The nucleotidyl transferase domain from Desulfoluna confronts a binder with two kinds of surface side by side. One part is greasy, built from proline, isoleucine and leucine on a helix and a neighbouring strand. The other is strongly acidic, with several aspartates close together, as is usual in a family that uses acidic residues to hold catalytic metal ions. A binder has to bury hydrophobic side chains against the first and offer positive charge to the second, while its own backbone pairs with exposed backbone on the target.

The target was this domain: MKRFGLKPSEIMAIQMAAARFPSVESILIFGSRAKGTEKAASDIDLAVKGEGVSPEEILKLKDILEEETLIPYFFDIIHYNTLQSPALRSHIHRVGKAIYRKTASS

The binder was a nanobody, numbered sequentially along the chain, and the first parent sequence was: QVQLVESGGGSVQAGGSLRLSCAASGYTRLIDNMGWFRQAPGKEREGVAALNTRGGSTYYADSVKGRFTVSLDNAKNTVYLQMNSLKPEDTALYYCAARMFSHRLTIDVDRYEYWGQGTQVTVSA

Folding the sequences together gives this model.
Amino acid sequence: MKRFGLKPSEIMAIQMAAARFPSVESILIFGSRAKGTEKAASDIDLAVKGEGVSPEEILKLKDILEEETLIPYFFDIIHYNTLQSPALRSHIHRVGKAIYRKTASS
Amino acid sequence: QVQLVESGGGSVQAGGSLRLSCAASGYTRLIDNMGWFRQAPGKEREGVAALNTRGGSTYYADSVKGRFTVSLDNAKNTVYLQMNSLKPEDTALYYCAARMFSHRLTIDVDRYEYWGQGTQVTVSA
């Protein structure tokens, strides 16, 4: 069964890509796919949480998701911890749903 | 880790022109879209114009098409909004905004990560 308009294999691929970045603590999906209002070709909107996440890591994650997986959609990725927009932060709090959480290794 | 500073706001009579500027600093090489938004008293913030920083494509709200022009000076990391044929309805606090890590151009306020503090534009009848 699909979640967020994505196959289970696609959700797994997002989780596996994120796990390659130890600095990423969690990822929320937001936007139309989190609200259930997505169109067939809607982008996947992700908010990445992690204080130590760099812009270069987000760019690399985006490249992995778009070029190395079989996910047939584009990604819009934001770094949650550096947001300057209260409106976008509130939107993510209201509609965002966790799609990945880093497992503690400690 | 992007800072945006708007300037160029002011008061003008209907039919006049103003040019807004937005200087970006910080991780500017990773910015994919820059846009202008506005908020009139008692209204929600709305998108006005946006520009893709790589290819230069633009998008305008219907209410400003033909009157406003967004442009980019890459050497100065500065986006401009040329506002012509101004109307009293254009009176608002104007914000510059930026987003990273996207291929699509949008004026959707919920898509922009970084924001300036705004510059006031007042158009008198």

Everything below is computed, not measured: the structures are models, and each reported effect rests on how a structure prediction model scored the interface.

In the starting model, the binder's CDR3 did most of the work. F101 packed on the target's P55, I58, L59 and I77, and its backbone paired with that of I77. R99, R104 and R111 formed salt bridges with D76, D43 and D45. Further along, E113 packed on I78 and L83 and paired backbone to backbone with Q84, while Y114 hydrogen-bonded to T82 and packed on Q84. From CDR1, Y27 and L30 packed on P55, and R29 formed a salt bridge with E56. The framework residues V2 and W115 added backbone hydrogen bonds to Q84.

Round 1 was H103R, in CDR3. After this replacement, the predicted affinity for the target was lower. H103 had packed on the target's F74, beside the acidic patch. The model did not place R103 with confidence, so its new contacts are unknown. A likely reason is that a flexible charged chain was a poorer partner for F74 than the flat histidine ring. The parent sequence was kept.

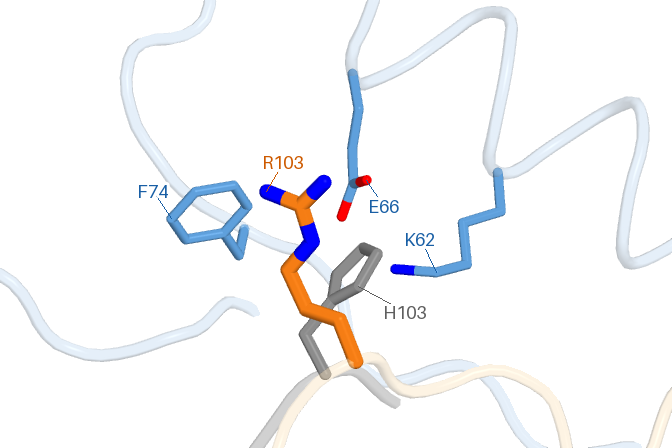
H103R in close-up, with the old side chain in gray, the new one in orange and the target's K62, E66 and F74 in blue. These views use one predicted model apiece and draw its polar contacts as dashes; the discussion ignores those that don't recur across predictions.

Round 2 was F101R, in the middle of CDR3. The change was predicted to hurt binding. F101 had sat on the greasy patch formed by P55, I58, L59 and I77, with its backbone paired to I77. No reliable position was modelled for R101. The loss probably reflects a charged side chain taking the place of a hydrophobic ring on a hydrophobic surface. The parent sequence did not change.

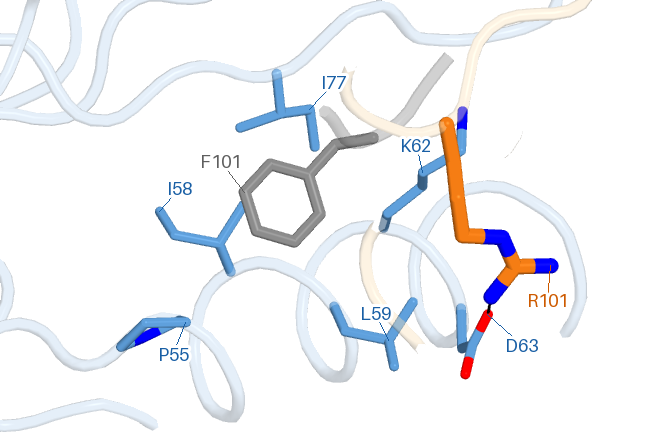
F101R beside the target's P55, I58, L59, K62, D63 and I77.

Round 3 was F101W, at the same position. This mutation compromised the modelled affinity for the target. Tryptophan is also aromatic and hydrophobic, so the greasy character of the side chain was retained, yet the model could not settle on a trustworthy placement for it. The larger ring system may simply have been too big for the space phenylalanine had filled. F101 stayed in the parent sequence.

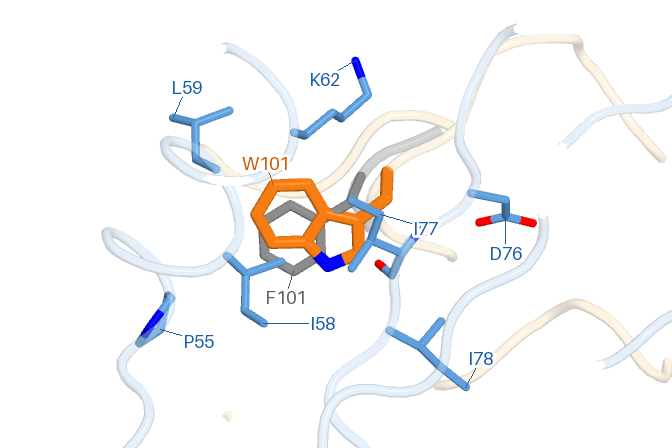
F101W beside the target's P55, I58, L59, K62, D76, I77 and I78.

Round 4 combined S102K and E113W, both in CDR3. After the pair, the expected affinity for the target was lower. S102 had hydrogen-bonded to D76, and E113 had packed on I78 and L83 while its backbone paired with Q84. Neither new side chain was placed confidently. Lysine could in principle have suited the acidic D76, but any such benefit did not carry the pair, and the round cannot say which replacement did the damage. Neither was carried forward.

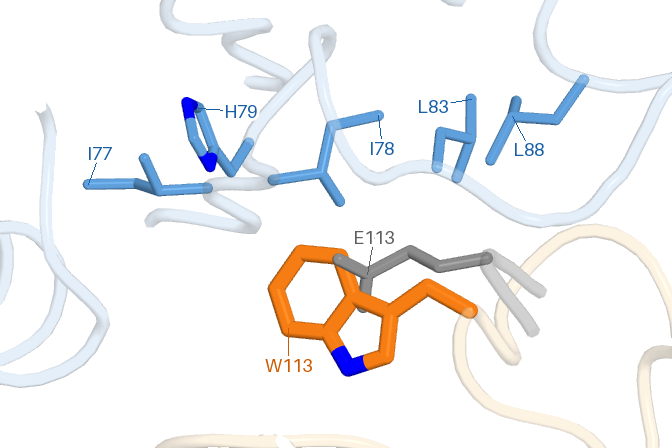
E113W beside the target's I77, I78, H79, L83 and L88.

Round 5 combined Y27R, in CDR1, with Y112S, in CDR3. The double change was predicted to hurt binding. Y27 had packed on P55, while Y112 had only grazed S85 and L88. The modelled positions of R27 and S112 were both too uncertain to interpret. Two aromatic rings were lost at once, which may be the reason, but their shares cannot be separated. The parent sequence kept both tyrosines.

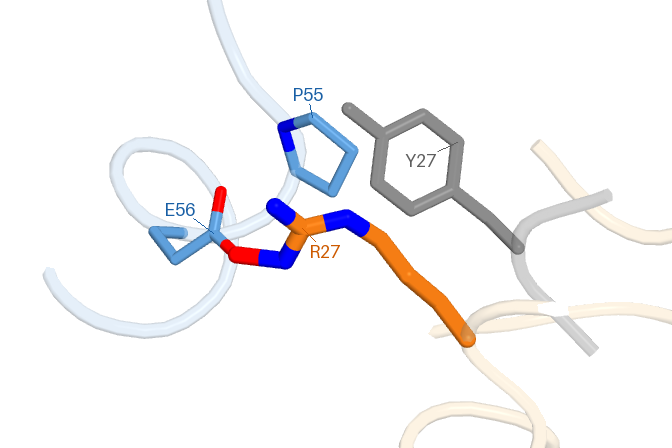
Y27R beside the target's P55 and E56.

Round 6 was S102Y, in CDR3. The mutation compromised the computed affinity for the target. Serine had been a small partner for D76, reaching it through a hydrogen bond. Tyrosine also carries a hydroxyl, but on a much larger side chain, and its placement in the model was unreliable. Bulk is the likeliest problem, since the residue sits between F101 and H103, which both had contacts of their own. Serine was retained.

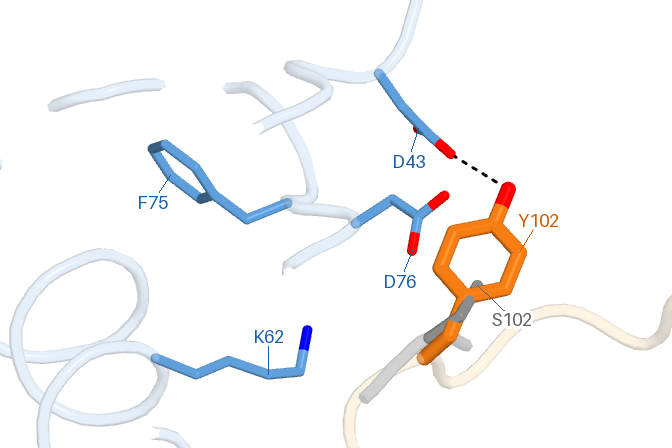
S102Y beside the target's D43, K62, F75 and D76.

Round 7 was Y27D, in CDR1. After this replacement, the predicted affinity for the target was lower. The tyrosine ring had rested on P55, with the acidic E56 next door. Aspartate's position could not be modelled with confidence. It has no ring to lay against the proline, which is the simplest explanation for the loss. The parent sequence still had Y27.

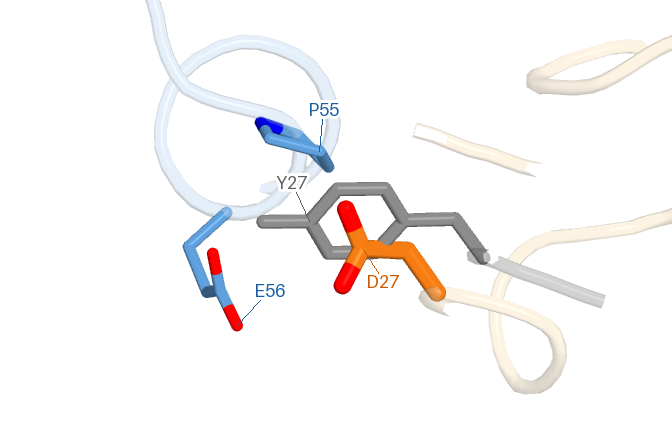
Y27D beside the target's P55 and E56.

Round 8 was Y112W, late in CDR3. The change was predicted to help binding. The contacts give little reason for it: tyrosine had only brushed S85 and L88, and tryptophan did no more. Both residues are aromatic, and whatever the larger one contributed was not visible as a new contact with the target. W112 entered the parent sequence.

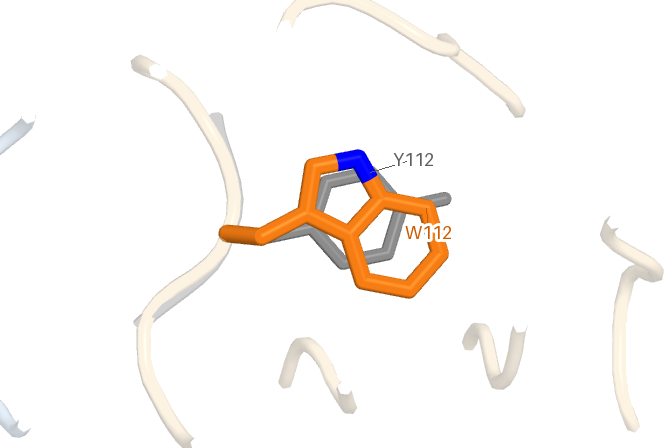
Y112W, at a position with no target residue close enough to be drawn.

Round 9 was D110Q, also in CDR3. This mutation compromised the modelled affinity for the target. D110 lay at the edge of the interface, lightly touching A87, L88 and H91. Q110 still touched L88 and H91 but no longer reached A87. Glutamine is longer as well as uncharged, and the extra length may have fitted less well at this edge, though such faint contacts make that a weak inference. D110 was kept.

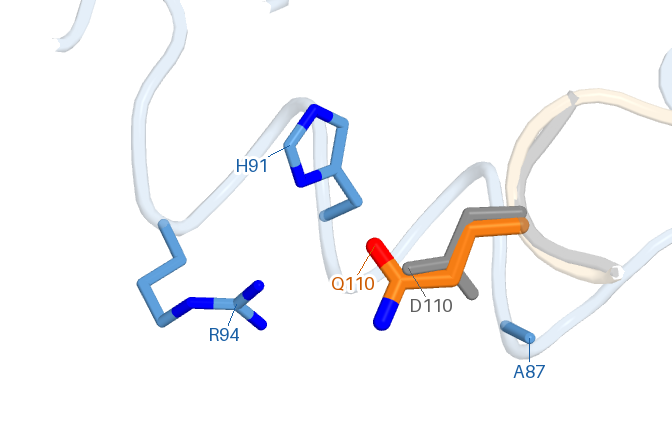
D110Q beside the target's A87, H91 and R94.

Round 10 combined L30Y, in CDR1, with G55D, in CDR2. After the pair, the predicted affinity for the target was far higher. L30 had packed on P55 alone, whereas Y30 packed on P55, E56 and L59. Position 55 of the binder had no steady contact with the target before or after. The broader tyrosine ring, covering more of the helix, is a plausible source of the gain, but the two replacements were never tested apart, so a contribution from D55 cannot be excluded. Both joined the parent sequence.

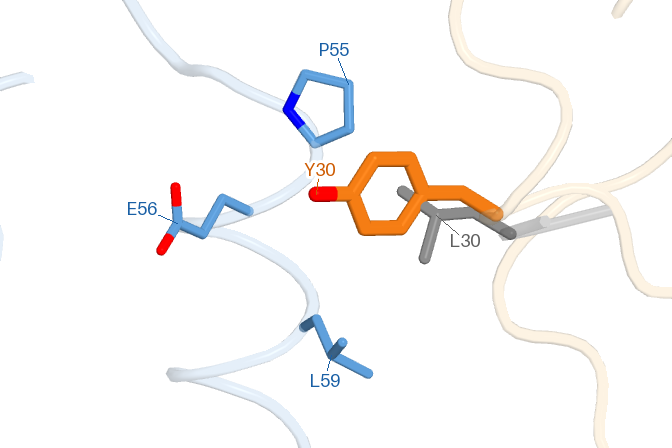
L30Y beside the target's P55, E56 and L59.

Round 11 combined S102N and H103W, neighbours in CDR3. The double change was predicted to be about neutral for binding. In the current parent, S102 only grazed D76, while H103 packed on D43 and F74 and made a backbone hydrogen bond to D76. N102 gained hydrogen bonds to K62, to D76 and to the backbone of I77, but W103 had no steady contact with the target. Nearby, M100 now packed on P55 and R104 on F74. The new polar contacts may have offset what was lost at position 103. The parent sequence stayed as it was.

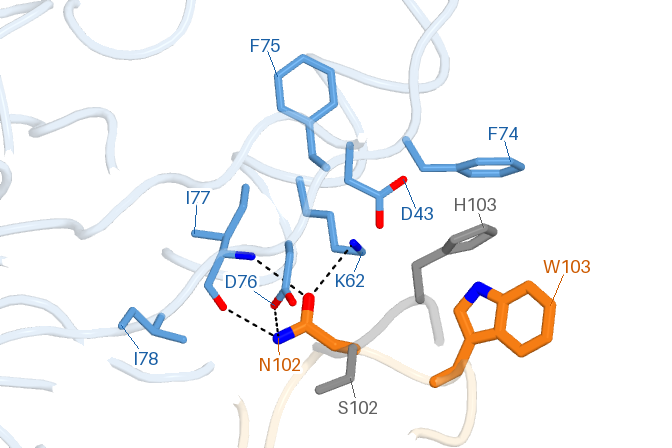
S102N and H103W beside the target's D43, K62, F74, F75, D76, I77 and I78.

Round 12 was N33Q, in CDR1. The mutation boosted the predicted affinity for the target. Neither N33 nor Q33 had a steady contact with the target, so any effect had to be indirect. The one recorded difference was in CDR3, where F101 now packed on I77 as well. The contacts do not show how one side chain led to the other. Q33 was carried forward.

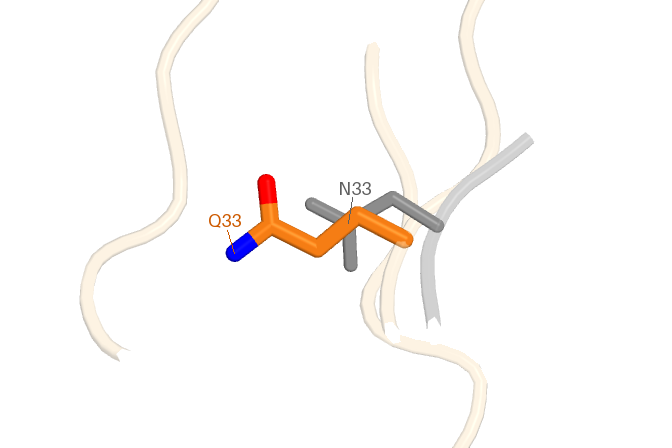
N33Q, at a position with no target residue close enough to be drawn.

Round 13 combined Y30K, in CDR1, with E113H, in CDR3. After the pair, the expected affinity for the target was far lower. Y30 had packed on P55, E56 and L59, and K30 held none of them steadily. E113 had packed on I78 and L83 and paired with the backbone of Q84; H113 merely grazed I78. V2 lost its backbone hydrogen bond to Q84, F101 its packing on I77, and H103 its backbone hydrogen bond to D76. Losing the ring at position 30 probably mattered, but the blame cannot be divided between the two replacements. Neither was kept.

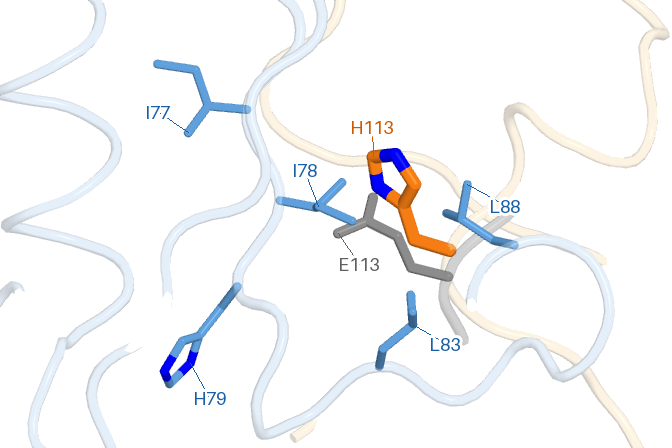
E113H beside the target's I77, I78, H79, L83 and L88.

Round 14 was Y30T, in CDR1. The change was predicted to hurt binding. T30 still packed on P55, but the contacts Y30 had made with E56 and L59 were gone. Threonine is much smaller and has no ring, so it probably covered too little of the helix. This round tested position 30 alone, and the parent sequence kept its tyrosine.

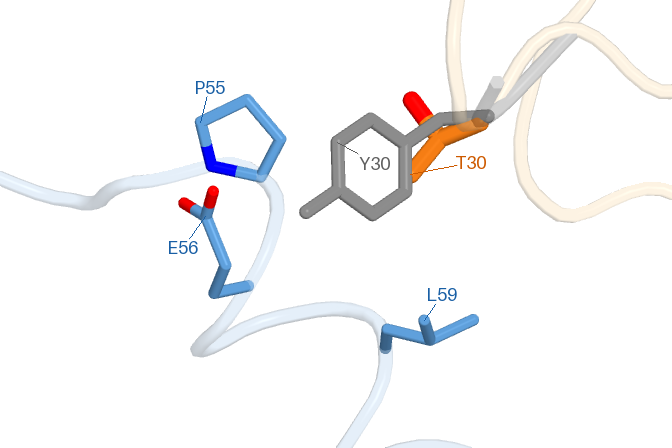
Y30T beside the target's P55, E56 and L59.

Round 15 was W112Y, in CDR3, which restored the residue of the starting sequence. The mutation roughly spared the modelled affinity for the target. Both side chains only skimmed S85 and L88. Against this later parent, the two aromatic residues were close to interchangeable, so the advantage tryptophan had shown in round 8 may have depended on the rest of the sequence. W112 stayed in place.

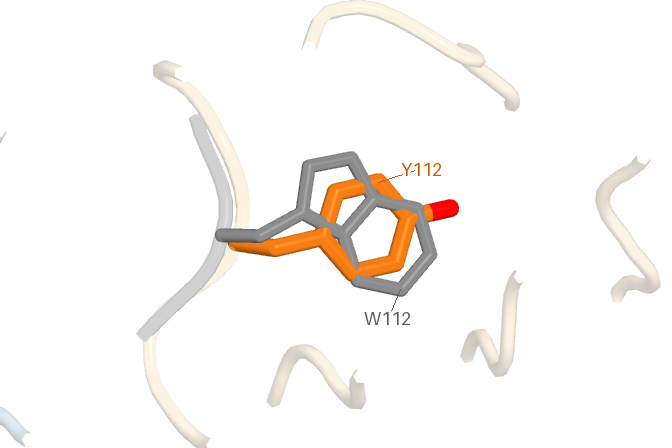
W112Y, with no target residue close enough to be drawn.

Round 16 was F101L, in CDR3. After this replacement, the predicted affinity for the target was far lower. L101 still packed on I58 and L59 but lost P55, I77 and the backbone pairing with I77. Y30 also stopped packing on L59. Leucine is hydrophobic but smaller and not aromatic, so grease alone was apparently not enough here. F101 was retained.

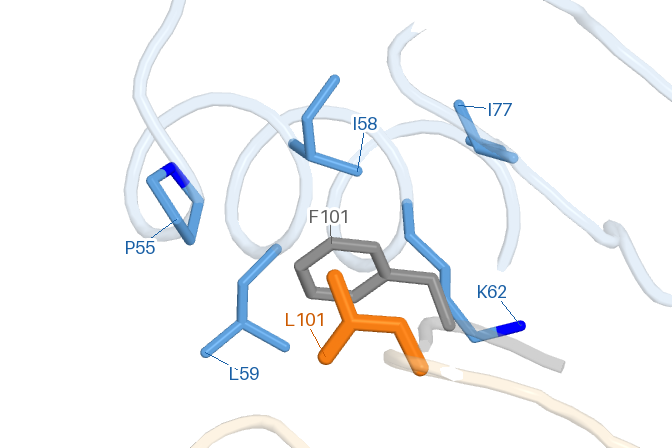
F101L beside the target's P55, I58, L59, K62 and I77.

Round 17 was F101R, repeated from round 2 on the newer parent. The change was predicted to hurt binding badly. This time the arginine could be placed: it packed on L59 only, without P55, I58, I77 or the backbone pairing. M100 picked up packing on P55, but Y114 lost both its hydrogen bond to T82 and its packing there. As before, a charged chain was probably a poor substitute on a greasy surface. The parent sequence was unchanged.

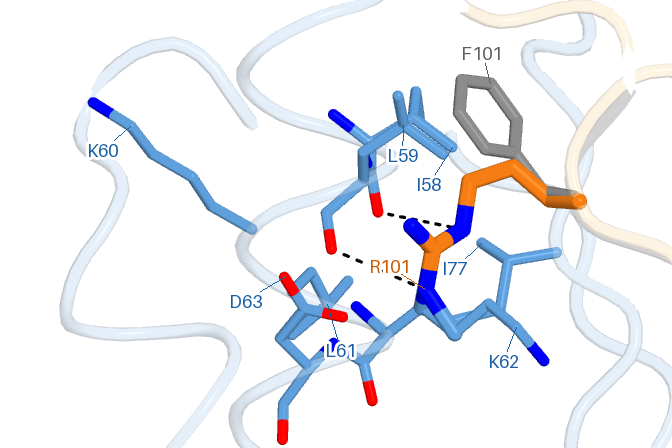
F101R in the later parent, beside the target's I58, L59, K60, L61, K62, D63 and I77.

Round 18 was W112L, in CDR3. The mutation strongly compromised the computed affinity for the target. L112 skimmed S85 and L88 just as tryptophan had, so its direct contacts do not explain the fall. The differences lay elsewhere in the loop: F101 lost its packing on I77 and its backbone pairing there, and H103 lost its backbone hydrogen bond to D76. An aromatic residue at 112 may help to hold CDR3 in shape. W112 was kept.

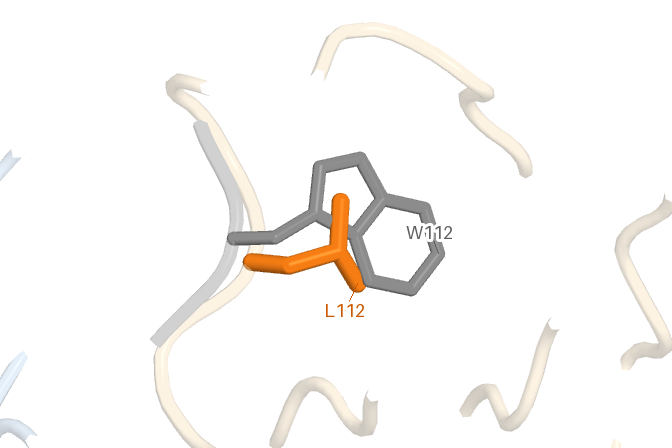
W112L, with no target residue close enough to be drawn.

Round 19 was D110N, in CDR3. After this replacement, the predicted affinity for the target was about the same. D110 had lightly touched L88, and N110 touched A87 and L88 just as lightly. Asparagine removes the charge but is nearly the same size as aspartate, which suggests that the charge itself counted for little. The parent sequence kept D110.

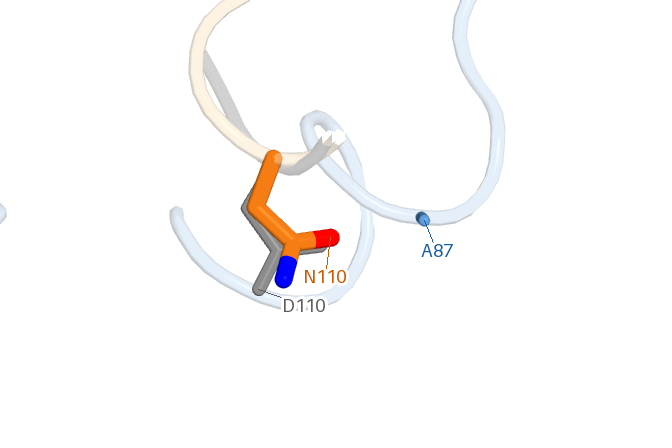
D110N beside the target's A87.

The overall best was therefore the parent sequence set in round 12, which carried L30Y, N33Q, G55D and Y112W. Its predicted affinity was far higher than that of the starting design, and its modelled interface was confident: QVQLVESGGGSVQAGGSLRLSCAASGYTRYIDQMGWFRQAPGKEREGVAALNTRDGSTYYADSVKGRFTVSLDNAKNTVYLQMNSLKPEDTALYYCAARMFSHRLTIDVDRWEYWGQGTQVTVSA

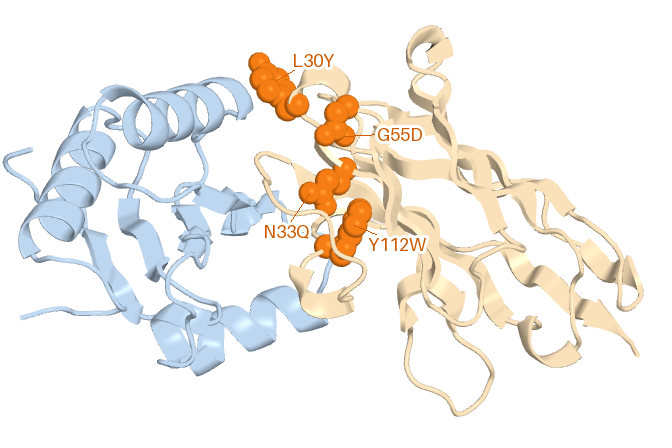
The whole final complex, with the target in pale blue, the binder in pale orange and the side chains that differ from the start shown as orange spheres.

What the predictions favor is a binder that covers the greasy patch with aromatic rings and meets the aspartates with arginines. Position 101 is the clearest case. Phenylalanine spans P55, I58, L59 and I77, and tryptophan, leucine and arginine all scored worse, so a hydrophobic ring of about that size is favored and a charge is best avoided. Position 30 favors tyrosine over threonine, and probably over lysine, which was tried only alongside E113H; its advantage over leucine is likely but was never separated from G55D. Position 27 favors tyrosine against P55, since aspartate scored worse and so did arginine, though the latter came with Y112S.

Around D76, position 102 favors something small and polar. Tyrosine was unfavorable there, lysine appeared only in a losing pair, and asparagine was tolerated together with H103W. At position 103, histidine is favored over arginine. Position 112 favors an aromatic residue over leucine, with tryptophan and tyrosine close, and position 110 accepts aspartate or asparagine better than glutamine. E113 looks worth keeping, although both of its replacements were tested only in pairs.

R99, R104 and R111 keep their salt bridges with D76, D43 and D45 in the final model. They were never varied, so their importance is inferred from charge rather than shown by comparison. N33Q is a reminder that a residue with no contact of its own can still shift the prediction.